Our target is a CheY-like receiver domain-containing protein from Gammaproteobacteria, and the binder is an 80-residue minibinder. Every structure and outcome here is computed, and none is measured.

Target sequence: MRILIVEDESRKYEQLSHVIKSVFPLANIISSESLLSAIFNIADNDIYDLAILDMSMPNYDISDEEPTGGDSESFAGRELMFQMKLREKLCPIIVVTQYQSFEKGLRDLNDLDAEFKREFPECYLGCVYYNAAVDGWVEKLKDYLYNYMSKK

Starting binder: SERQEIKDTILLVRNSINKYVDRNFPDKAKRLKAIANKKIDAFDAYADYQYSQGVFPNKIIKMAFRFELDLAAELARRAA

The two are predicted to dock like this:
């Protein structure tokens, strides 16, 4: 079982990985830390069994040429979902984001969830609001993972 | 080289777009691919110019992937 996590923050990645391993102990977790590296990962590899996507991430990996990874892309996860669709590599997707408001408050997480249900109805499993200060997101993520497992 | 990485990315985009058209619009594929390849050739020339002006290669590569999505959406509109 191959699971992709696209996440740039080490602490959030480690928490996500821990929760996923608690449900799928034998999963092979593959990660990308930027939009560009995630696009190449999708392009160069077979379809994953499950993908955990952040909405916001830097455009590039940190390097000597780009020590900050460039500007963050507010909808990088959305762009990646369309990149997966273009390449016929859409898999089951859970979005995990620390933001509940987008476009300066013009859109909220419910609007984004509704868009993904409309645009990716056969692969989008749902979204999780992540807050490092509390653990409520853990149970919601586990609920999506258990539901995914019951359909396999 | 960095320039070759840009060229390899544009080739990846070209192959992806041609496959996308063949799979989704087979009855219009010849016309849509002709339009797409002309636009990809124009982007290739634009990418060469950007590189010559010192633009960071990964920025050019990111522009190529954005262009790819925009092109796919345009081709779908033309096929409708």
């Amino acid at each position: 079982m191959r699971i992709l996590i696209v996440e740039d923050e080490s602490r959030k990645y480690e928490q996500l990985s821990h929760v996923i391993k608690s449900v799928f102990p034998l999963a092979n977790i593959i990660s990308s830390e930027s939009l560009l590296s995630a696009i190449f990962n999708i392009a160069d590899n077979d379809i994953y069994d499950l993908a955990i996507l952040d909405m916001s991430m830097p455009n590039y990996d940190i390097s000597d040429e780009e020590p900050t990874g460039g500007d963050s892309e507010s909808f990088a996860g959305r762009e990646l979902m369309f990149q997966m669709k273009l390449r016929e590599k859409l898999c089951p997707i859970i979005v995990v984001t620390q933001y509940q408001s987008f476009e300066k408050g013009l859109r909220d997480l419910n609007d984004l969830d509704a868009e993904f249900k409309r645009e990716f109805p056969e692969c989008y499993l749902g979204c999780v609001y992540y807050n490092a200060a509390v653990d409520g997101w853990v149970e919601k993520l586990k609920d999506y993972l258990y539901n995914y497992m019951s359909k396999k | 080289s960095e320039r070759q990485e840009i060229k390899d990315t544009i080739l990846l985009v070209r192959n992806s777009i041609n496959k996308y058209v063949d799979r989704n619009f087979p009855d219009k594929a010849k016309r849509l691919k002709a339009i797409a390849n002309k636009k990809i050739d124009a982007f290739d020339a634009y990418a060469d110019y950007q590189y010559s002006q010192g633009v960071f290669p990964n920025k050019i590569i990111k522009m190529a992937f954005r262009f790819e999505l925009d092109l796919a959406a345009e081709l779908a509109r033309r096929a409708a």

The site on the target has a hydrophobic middle, formed by the helical residues Leu35, Leu36, Ile39, Phe40, Phe82 and Leu86. The helices also supply polar Glu79, Gln83 and Arg87, while loops add Asn59, Tyr60 and several glutamates.

The binder meets this surface mainly through helix 3, with help from helix 1 and a loop. Each round compares a variant with the reference, the best design so far, and substitutions carry forward only if they improve on it. The starting binder is our first reference.

Round 1. Does E68A cost us anything in predicted binding to the target?

Result: Yes, a great deal. In helix 3, the binder's Glu68 forms a salt bridge with target Arg87, hydrogen bonds to Gln83 and rests against Leu86. Alanine can make neither polar interaction, which may be why the variant cannot be placed reliably on the target.

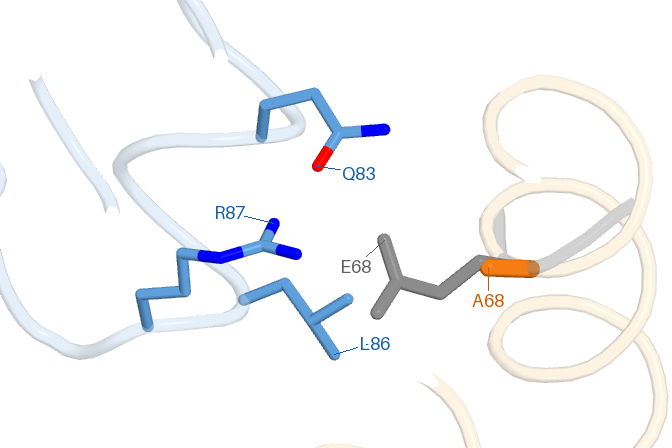
E68A is overlaid on the reference pose near target Gln83, Leu86 and Arg87, with the old side chain gray, the new one orange and target residues blue. Only one of the repeated predictions is pictured each time, with dashes for its possible hydrogen bonds; only those that persist from model to model count as bonds in the text.

Round 2. Judge the Y20A/I61V variant: does modelled binding drop?

Result: Yes, it drops steeply. The binder's Tyr20, in helix 1, lies against target Leu86, and its Ile61, in helix 3, against target Leu36 and Phe40. With both shortened, no dependable pose emerges. Lost hydrophobic contact is a likely cause, though we cannot divide the blame.

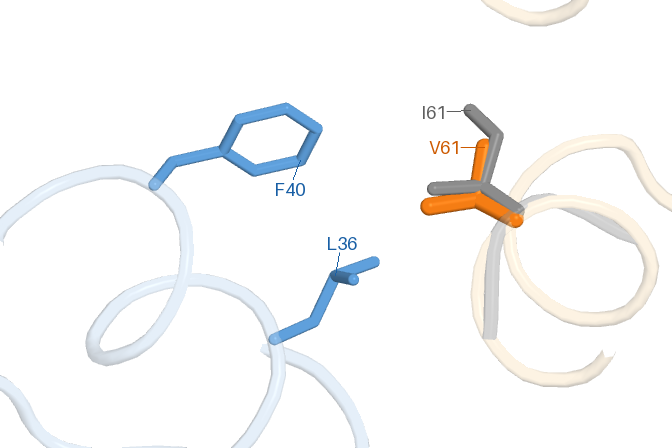
I61V is overlaid on the reference pose beside target Leu36 and Phe40.

Round 3. If the L69I variant were made, would it lose grip on the target?

Result: Yes, its grip is predicted to loosen. Leu69, in the binder's helix 3, touches target Glu79, Phe82 and Gln83, and isoleucine lets go of Glu79. It is just as hydrophobic but branches nearer the backbone, so shape probably matters here.

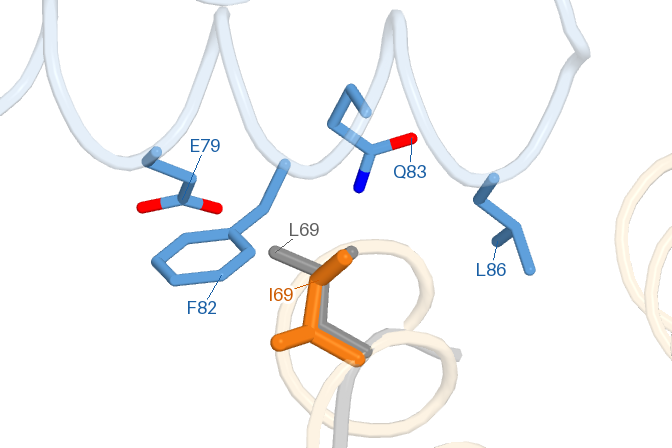
L69I is shown with target Glu79, Phe82, Gln83 and Leu86.

Round 4. Would you say N58M hurts or helps binding?

Result: It hurts predicted binding badly. The binder's Asn58, early in helix 3, nestles against target Leu36 and Tyr60. Methionine might seem suited to such neighbours, yet the variant has no trustworthy bound arrangement. Its extra length may not fit, but we have no contacts to confirm that.

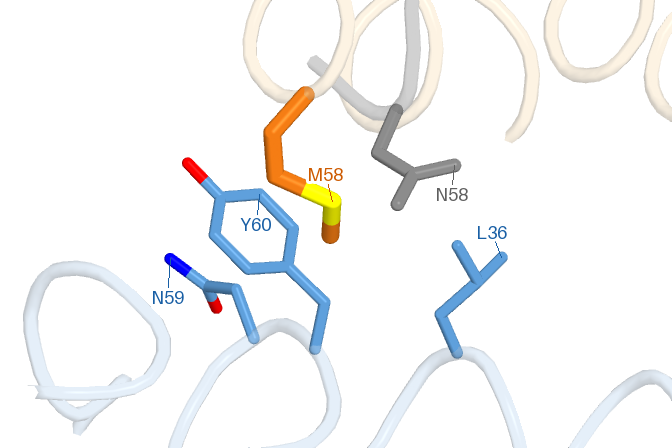
N58M is shown with target Leu36, Asn59 and Tyr60.

Round 5. Suppose we introduce K62L: what happens to binding?

Result: Predicted binding increases, and this variant becomes the reference. Lys62, in the binder's helix 3, touches target Leu35 and forms a salt bridge with Glu79. Leucine gives up the bridge, keeps Leu35 and adds Asn59 and Tyr60, suggesting that nonpolar bulk is worth more here than charge. Nearby, binder Arg66 settles against target Glu79 as binder Leu69 leaves it, and binder Phe65 shifts its packing from target Gln83 to Arg87.

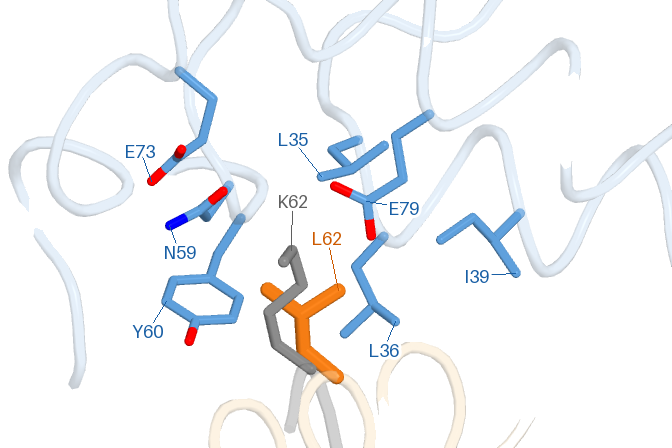
K62L is shown amid target residues including Leu35, Asn59, Tyr60 and Glu79.

Round 6. How would you characterise the binding outcome of L12T/N58V?

Result: Predicted binding is impaired. The binder's Leu12, in helix 1, only grazes target Ala43, and threonine makes no lasting contact. Valine at 58 keeps asparagine's contacts with target Leu36 and Tyr60, and binder Lys59 even gains packing against Tyr60. The contacts do not explain this loss.

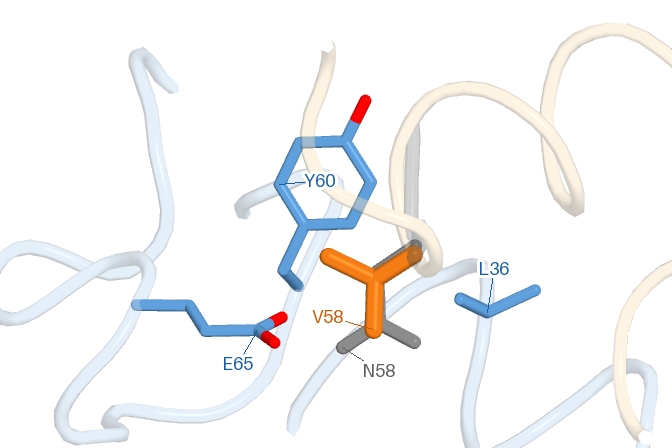
N58V is shown with target Leu36, Tyr60 and Glu65.

Round 7. Does R66N cost us anything in binding?

Result: Yes, binding is predicted to weaken. From helix 3, the binder's Arg66 forms salt bridges with target Glu73 and Glu79. Short, neutral asparagine merely brushes Glu79, so this acidic patch appears to favor a long, positive side chain.

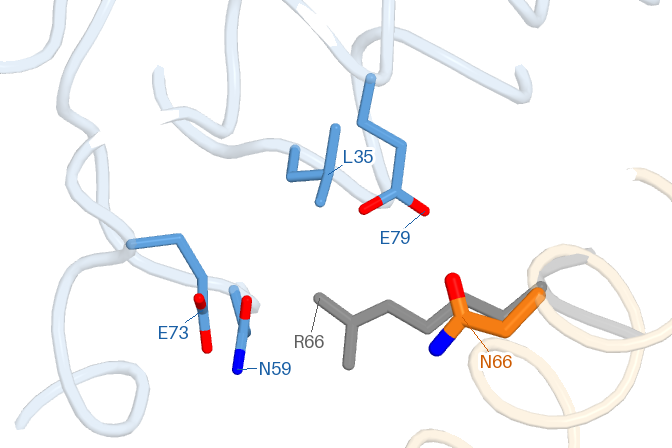
R66N is shown with target Leu35, Asn59, Glu73 and Glu79.

Round 8. Judge R23E/F65M: does binding to the target drop?

Result: Yes, computed binding drops sharply. In helix 1, the binder's Arg23 pairs with target Glu88, and glutamate puts like charges together instead, although binder Lys19 picks up a bridge to Glu88. In helix 3, methionine keeps Phe65's contacts with target Leu36, Ile39 and Phe40 but loses Arg87. Binder Tyr20 also slips off target Leu86, and binder Leu69 off target Gln83. Repulsion and the missing ring could both contribute.

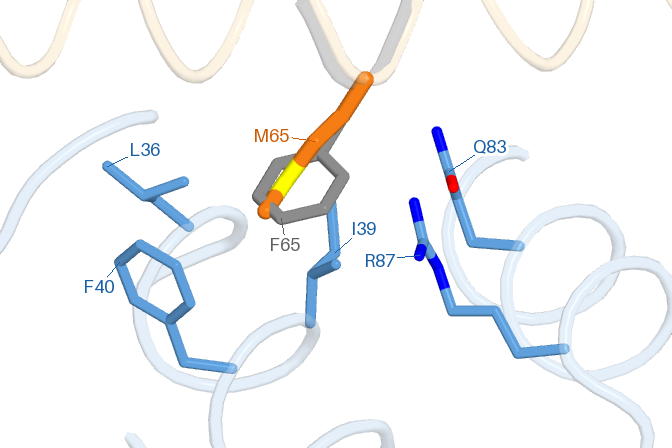
F65M is shown with target Leu36, Ile39, Phe40, Gln83 and Arg87.

Round 9. If S16T/F56R were made, would it lose grip on the target?

Result: No, its grip is expected to tighten, and both substitutions join K62L in the reference. In helix 1, the binder's Ser16 skims target Leu86 and Arg87, whereas threonine, with its extra methyl group, sits against Leu86. In the binder's loop, Phe56 lies against target Glu65 and Glu66, whereas arginine forms a salt bridge with Glu66. Either substitution could account for the gain.

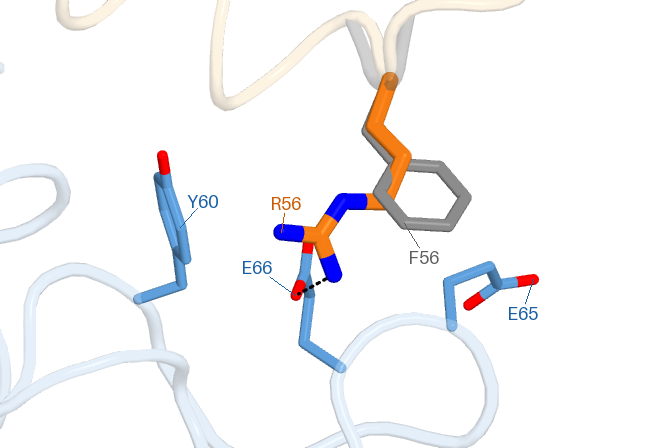
F56R is shown with target Tyr60, Glu65 and Glu66.

Round 10. Does F65H/L69I hurt or help binding?

Result: It hurts greatly in the prediction. Histidine at binder position 65 hydrogen bonds to target Arg87 and still touches Ile39, but loses Leu36 and Phe40, while binder Ile61 also loses Leu36. Isoleucine at 69 retains target Phe82, Gln83 and Leu86. A smaller, polar ring probably suits this hydrophobic patch poorly, but remember that L69I is unfavorable alone in round 3.

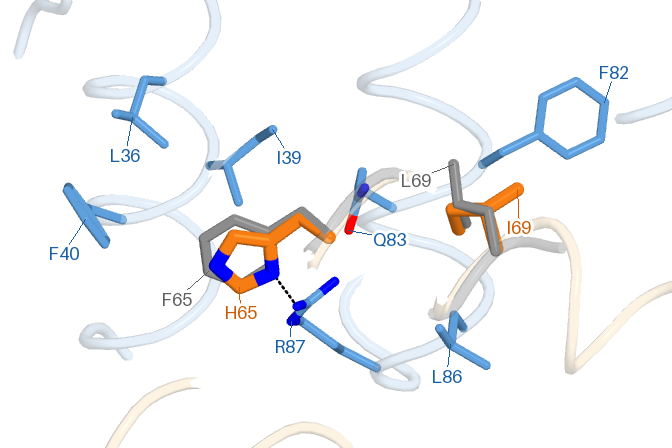
F65H/L69I is shown with target residues including Leu36, Ile39, Phe40, Phe82 and Arg87.

Round 11. Suppose we introduce R56V/F65A: what happens to binding?

Result: Modelled binding decreases steeply. Valine in the binder's loop cannot keep the salt bridge to target Glu66. Alanine at 65 preserves the backbone hydrogen bond to target Gln83 but none of the ring's packing against Leu36, Ile39, Phe40 and Arg87. Neighbouring contacts rearrange, with binder Leu62 replacing Ile61 against target Leu36. The vacated space is a plausible cause, though its effect is not isolated.

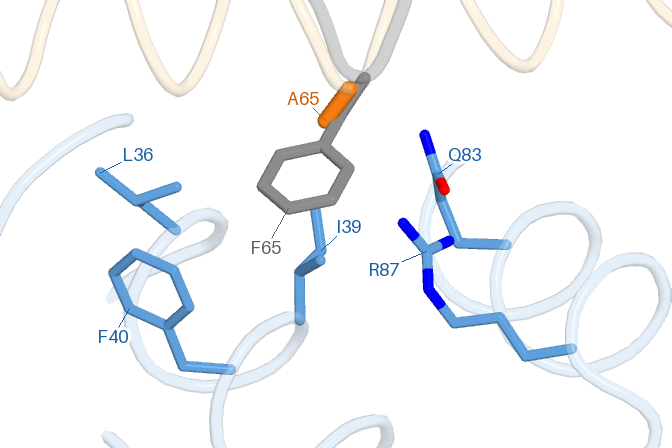
F65A is shown with target Leu36, Ile39, Phe40, Gln83 and Arg87.

Round 12. How would you characterise the outcome of L69Y?

Result: Computed binding is impaired. The binder's Leu69 touches target Phe82, Gln83 and Leu86, while the larger tyrosine keeps only Phe82. Taken with L69I, this suggests that the spot rewards leucine's particular shape more than bulk.

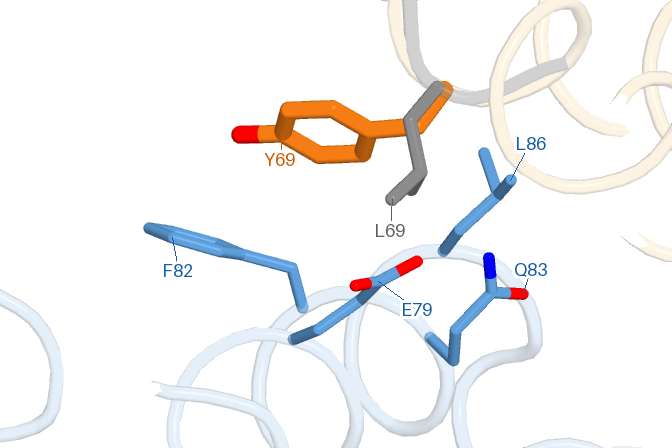
L69Y is shown with target Glu79, Phe82, Gln83 and Leu86.

Round 13. Does K59F/L62N cost us anything in binding?

Result: Yes, the predicted cost is large. Position 59, in the binder's helix 3, hardly reaches target Tyr60 as either lysine or phenylalanine. Asparagine at 62 keeps target Tyr60 but loses Leu35 and Asn59. Binder Arg56 and Arg66 also lose packing against target Glu66 and Glu79, respectively, though other contacts form there. Losing leucine's nonpolar surface seems the likelier cause, but K59F may contribute.

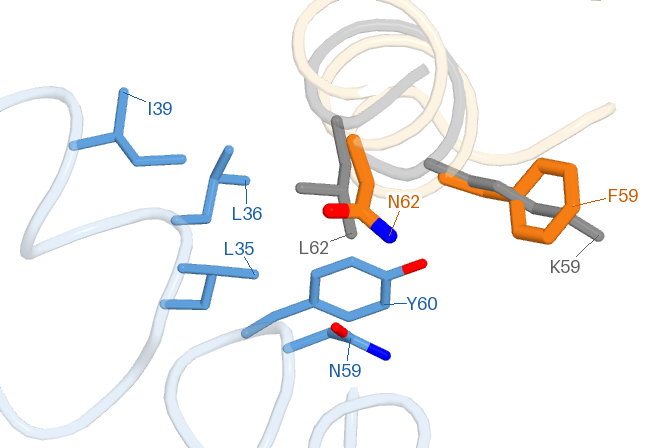
K59F/L62N is shown with target Leu35, Leu36, Ile39, Asn59 and Tyr60.

Round 14. Judge the E68M variant: does binding drop?

Result: Yes, it is predicted to drop. Methionine at binder position 68 still leans on target Leu86 but cannot form the salt bridge with Arg87. New contacts from binder Leu62 to target Leu36 and binder Ala72 to target Leu86 apparently fail to compensate. As with E68A, the missing negative charge looks important.

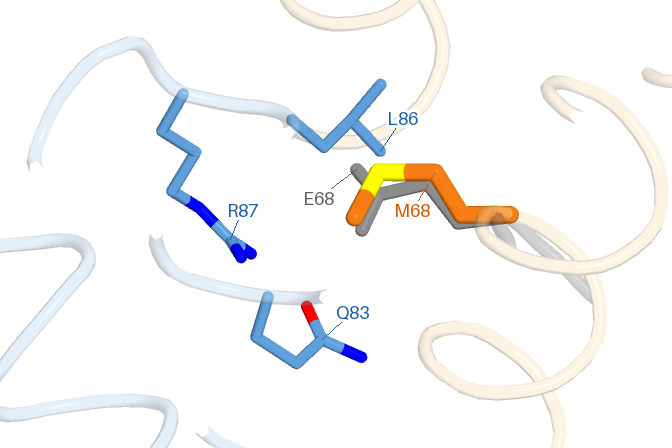
E68M is shown with target Gln83, Leu86 and Arg87.

Round 15. If K59L/E68D were made, would it lose grip on the target?

Result: No, its modelled grip stays about the same, so the reference stands. Leucine at binder position 59 remains at the fringe of target Tyr60. Aspartate at 68 keeps both the contact with target Leu86 and the bridge to Arg87, suggesting that charge matters more here than length. Meanwhile, target Glu66 loses packing with binder Arg56 and gains a hydrogen bond from binder Asn58.

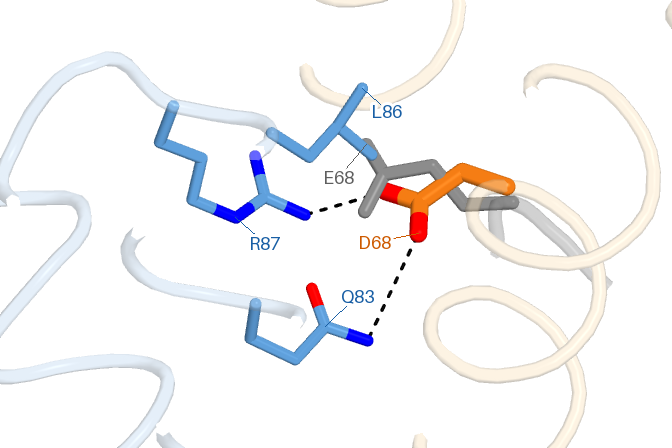
E68D is shown with target Gln83, Leu86 and Arg87.

Round 16. Would you say R56N/F65D hurts or helps?

Result: It hurts predicted binding severely, and no credible pose is found. The binder gives up both the arginine that pairs with target Glu66 and the ring that covers Leu36, Ile39 and Phe40. Burying a charged aspartate in that hydrophobic patch would probably be costly, although we cannot separate the two substitutions.

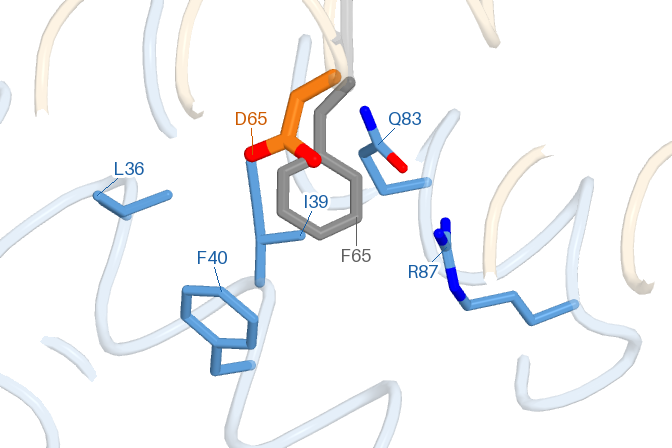
F65D is overlaid on the reference pose beside target Leu36, Ile39, Phe40, Gln83 and Arg87.

Round 17. Suppose we introduce R56S/I61L: what happens to binding?

Result: Predicted binding roughly stays put, and we keep the reference. Leucine at binder position 61 covers target Leu36 and Phe40 just as isoleucine does. Serine at 56 loses the salt bridge and scarcely meets target Glu66. That bridge may therefore be dispensable, unless I61L offsets its loss, so we should hesitate to credit it for round 9.

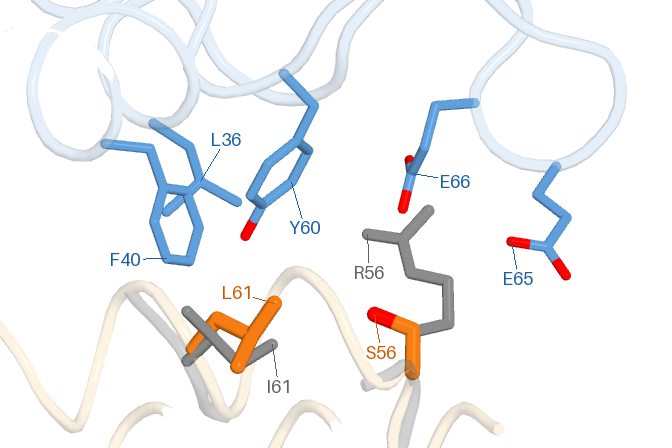
R56S/I61L is shown with target Leu36, Phe40, Tyr60, Glu65 and Glu66.

Round 18. How would you characterise the binding outcome of Y49E?

Result: Computed binding is essentially unchanged, and the substitution is not carried forward. Position 49 lies in the binder's helix 2, where neither tyrosine nor glutamate makes a persistent contact with the target. That probably explains why so different a side chain matters so little.

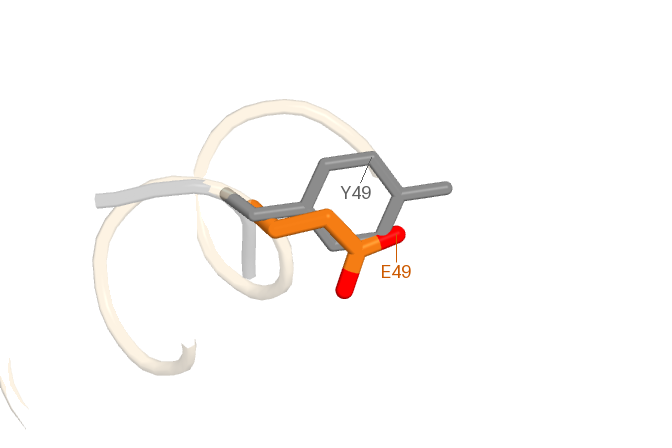
Y49E is shown with no target residue near enough to draw.

The best design overall is the reference from round 9, carrying S16T/F56R/K62L. It is predicted to bind far better than the starting binder, and its interface is modelled with confidence.

Final binder: SERQEIKDTILLVRNTINKYVDRNFPDKAKRLKAIANKKIDAFDAYADYQYSQGVRPNKIILMAFRFELDLAAELARRAA

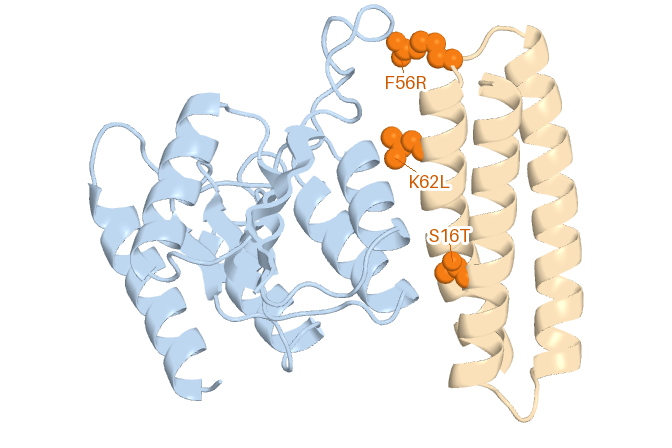
The whole final complex is shown with the target pale blue, the binder pale orange and the side chains that differ from the start as orange spheres.

So what does this target want from a binder? The predictions favor a hydrophobic face on helix 3. At its centre, binder Phe65 covers target Leu36, Ile39 and Phe40, with isoleucine, or perhaps leucine, alongside at 61. Leucine suits position 62, against target Leu35, Asn59 and Tyr60, and also position 69, against target Phe82, Gln83 and Leu86.

Around that face, the predictions favor complementary charges: an acidic side chain at binder position 68 for target Arg87, and arginine at 66 for target Glu73 and Glu79. Asparagine remains the best residue tried at 58. Support is less direct for binder Thr16 and Tyr20 against target Leu86, binder Arg23 beside target Glu88, and binder Arg56 beside target Glu66, because these positions change only in pairs of substitutions.

What should we avoid? The predictions disfavor removing the charge at binder position 66 or 68, placing methionine at 58, and putting isoleucine or tyrosine at 69. Variants that replace Phe65, make position 62 polar or bring an acid up to target Glu88 all fare much worse, though each carries a second substitution. Overall, the predictions favor hydrophobic side chains that fit the middle of the site closely, with opposite charges meeting at its rim.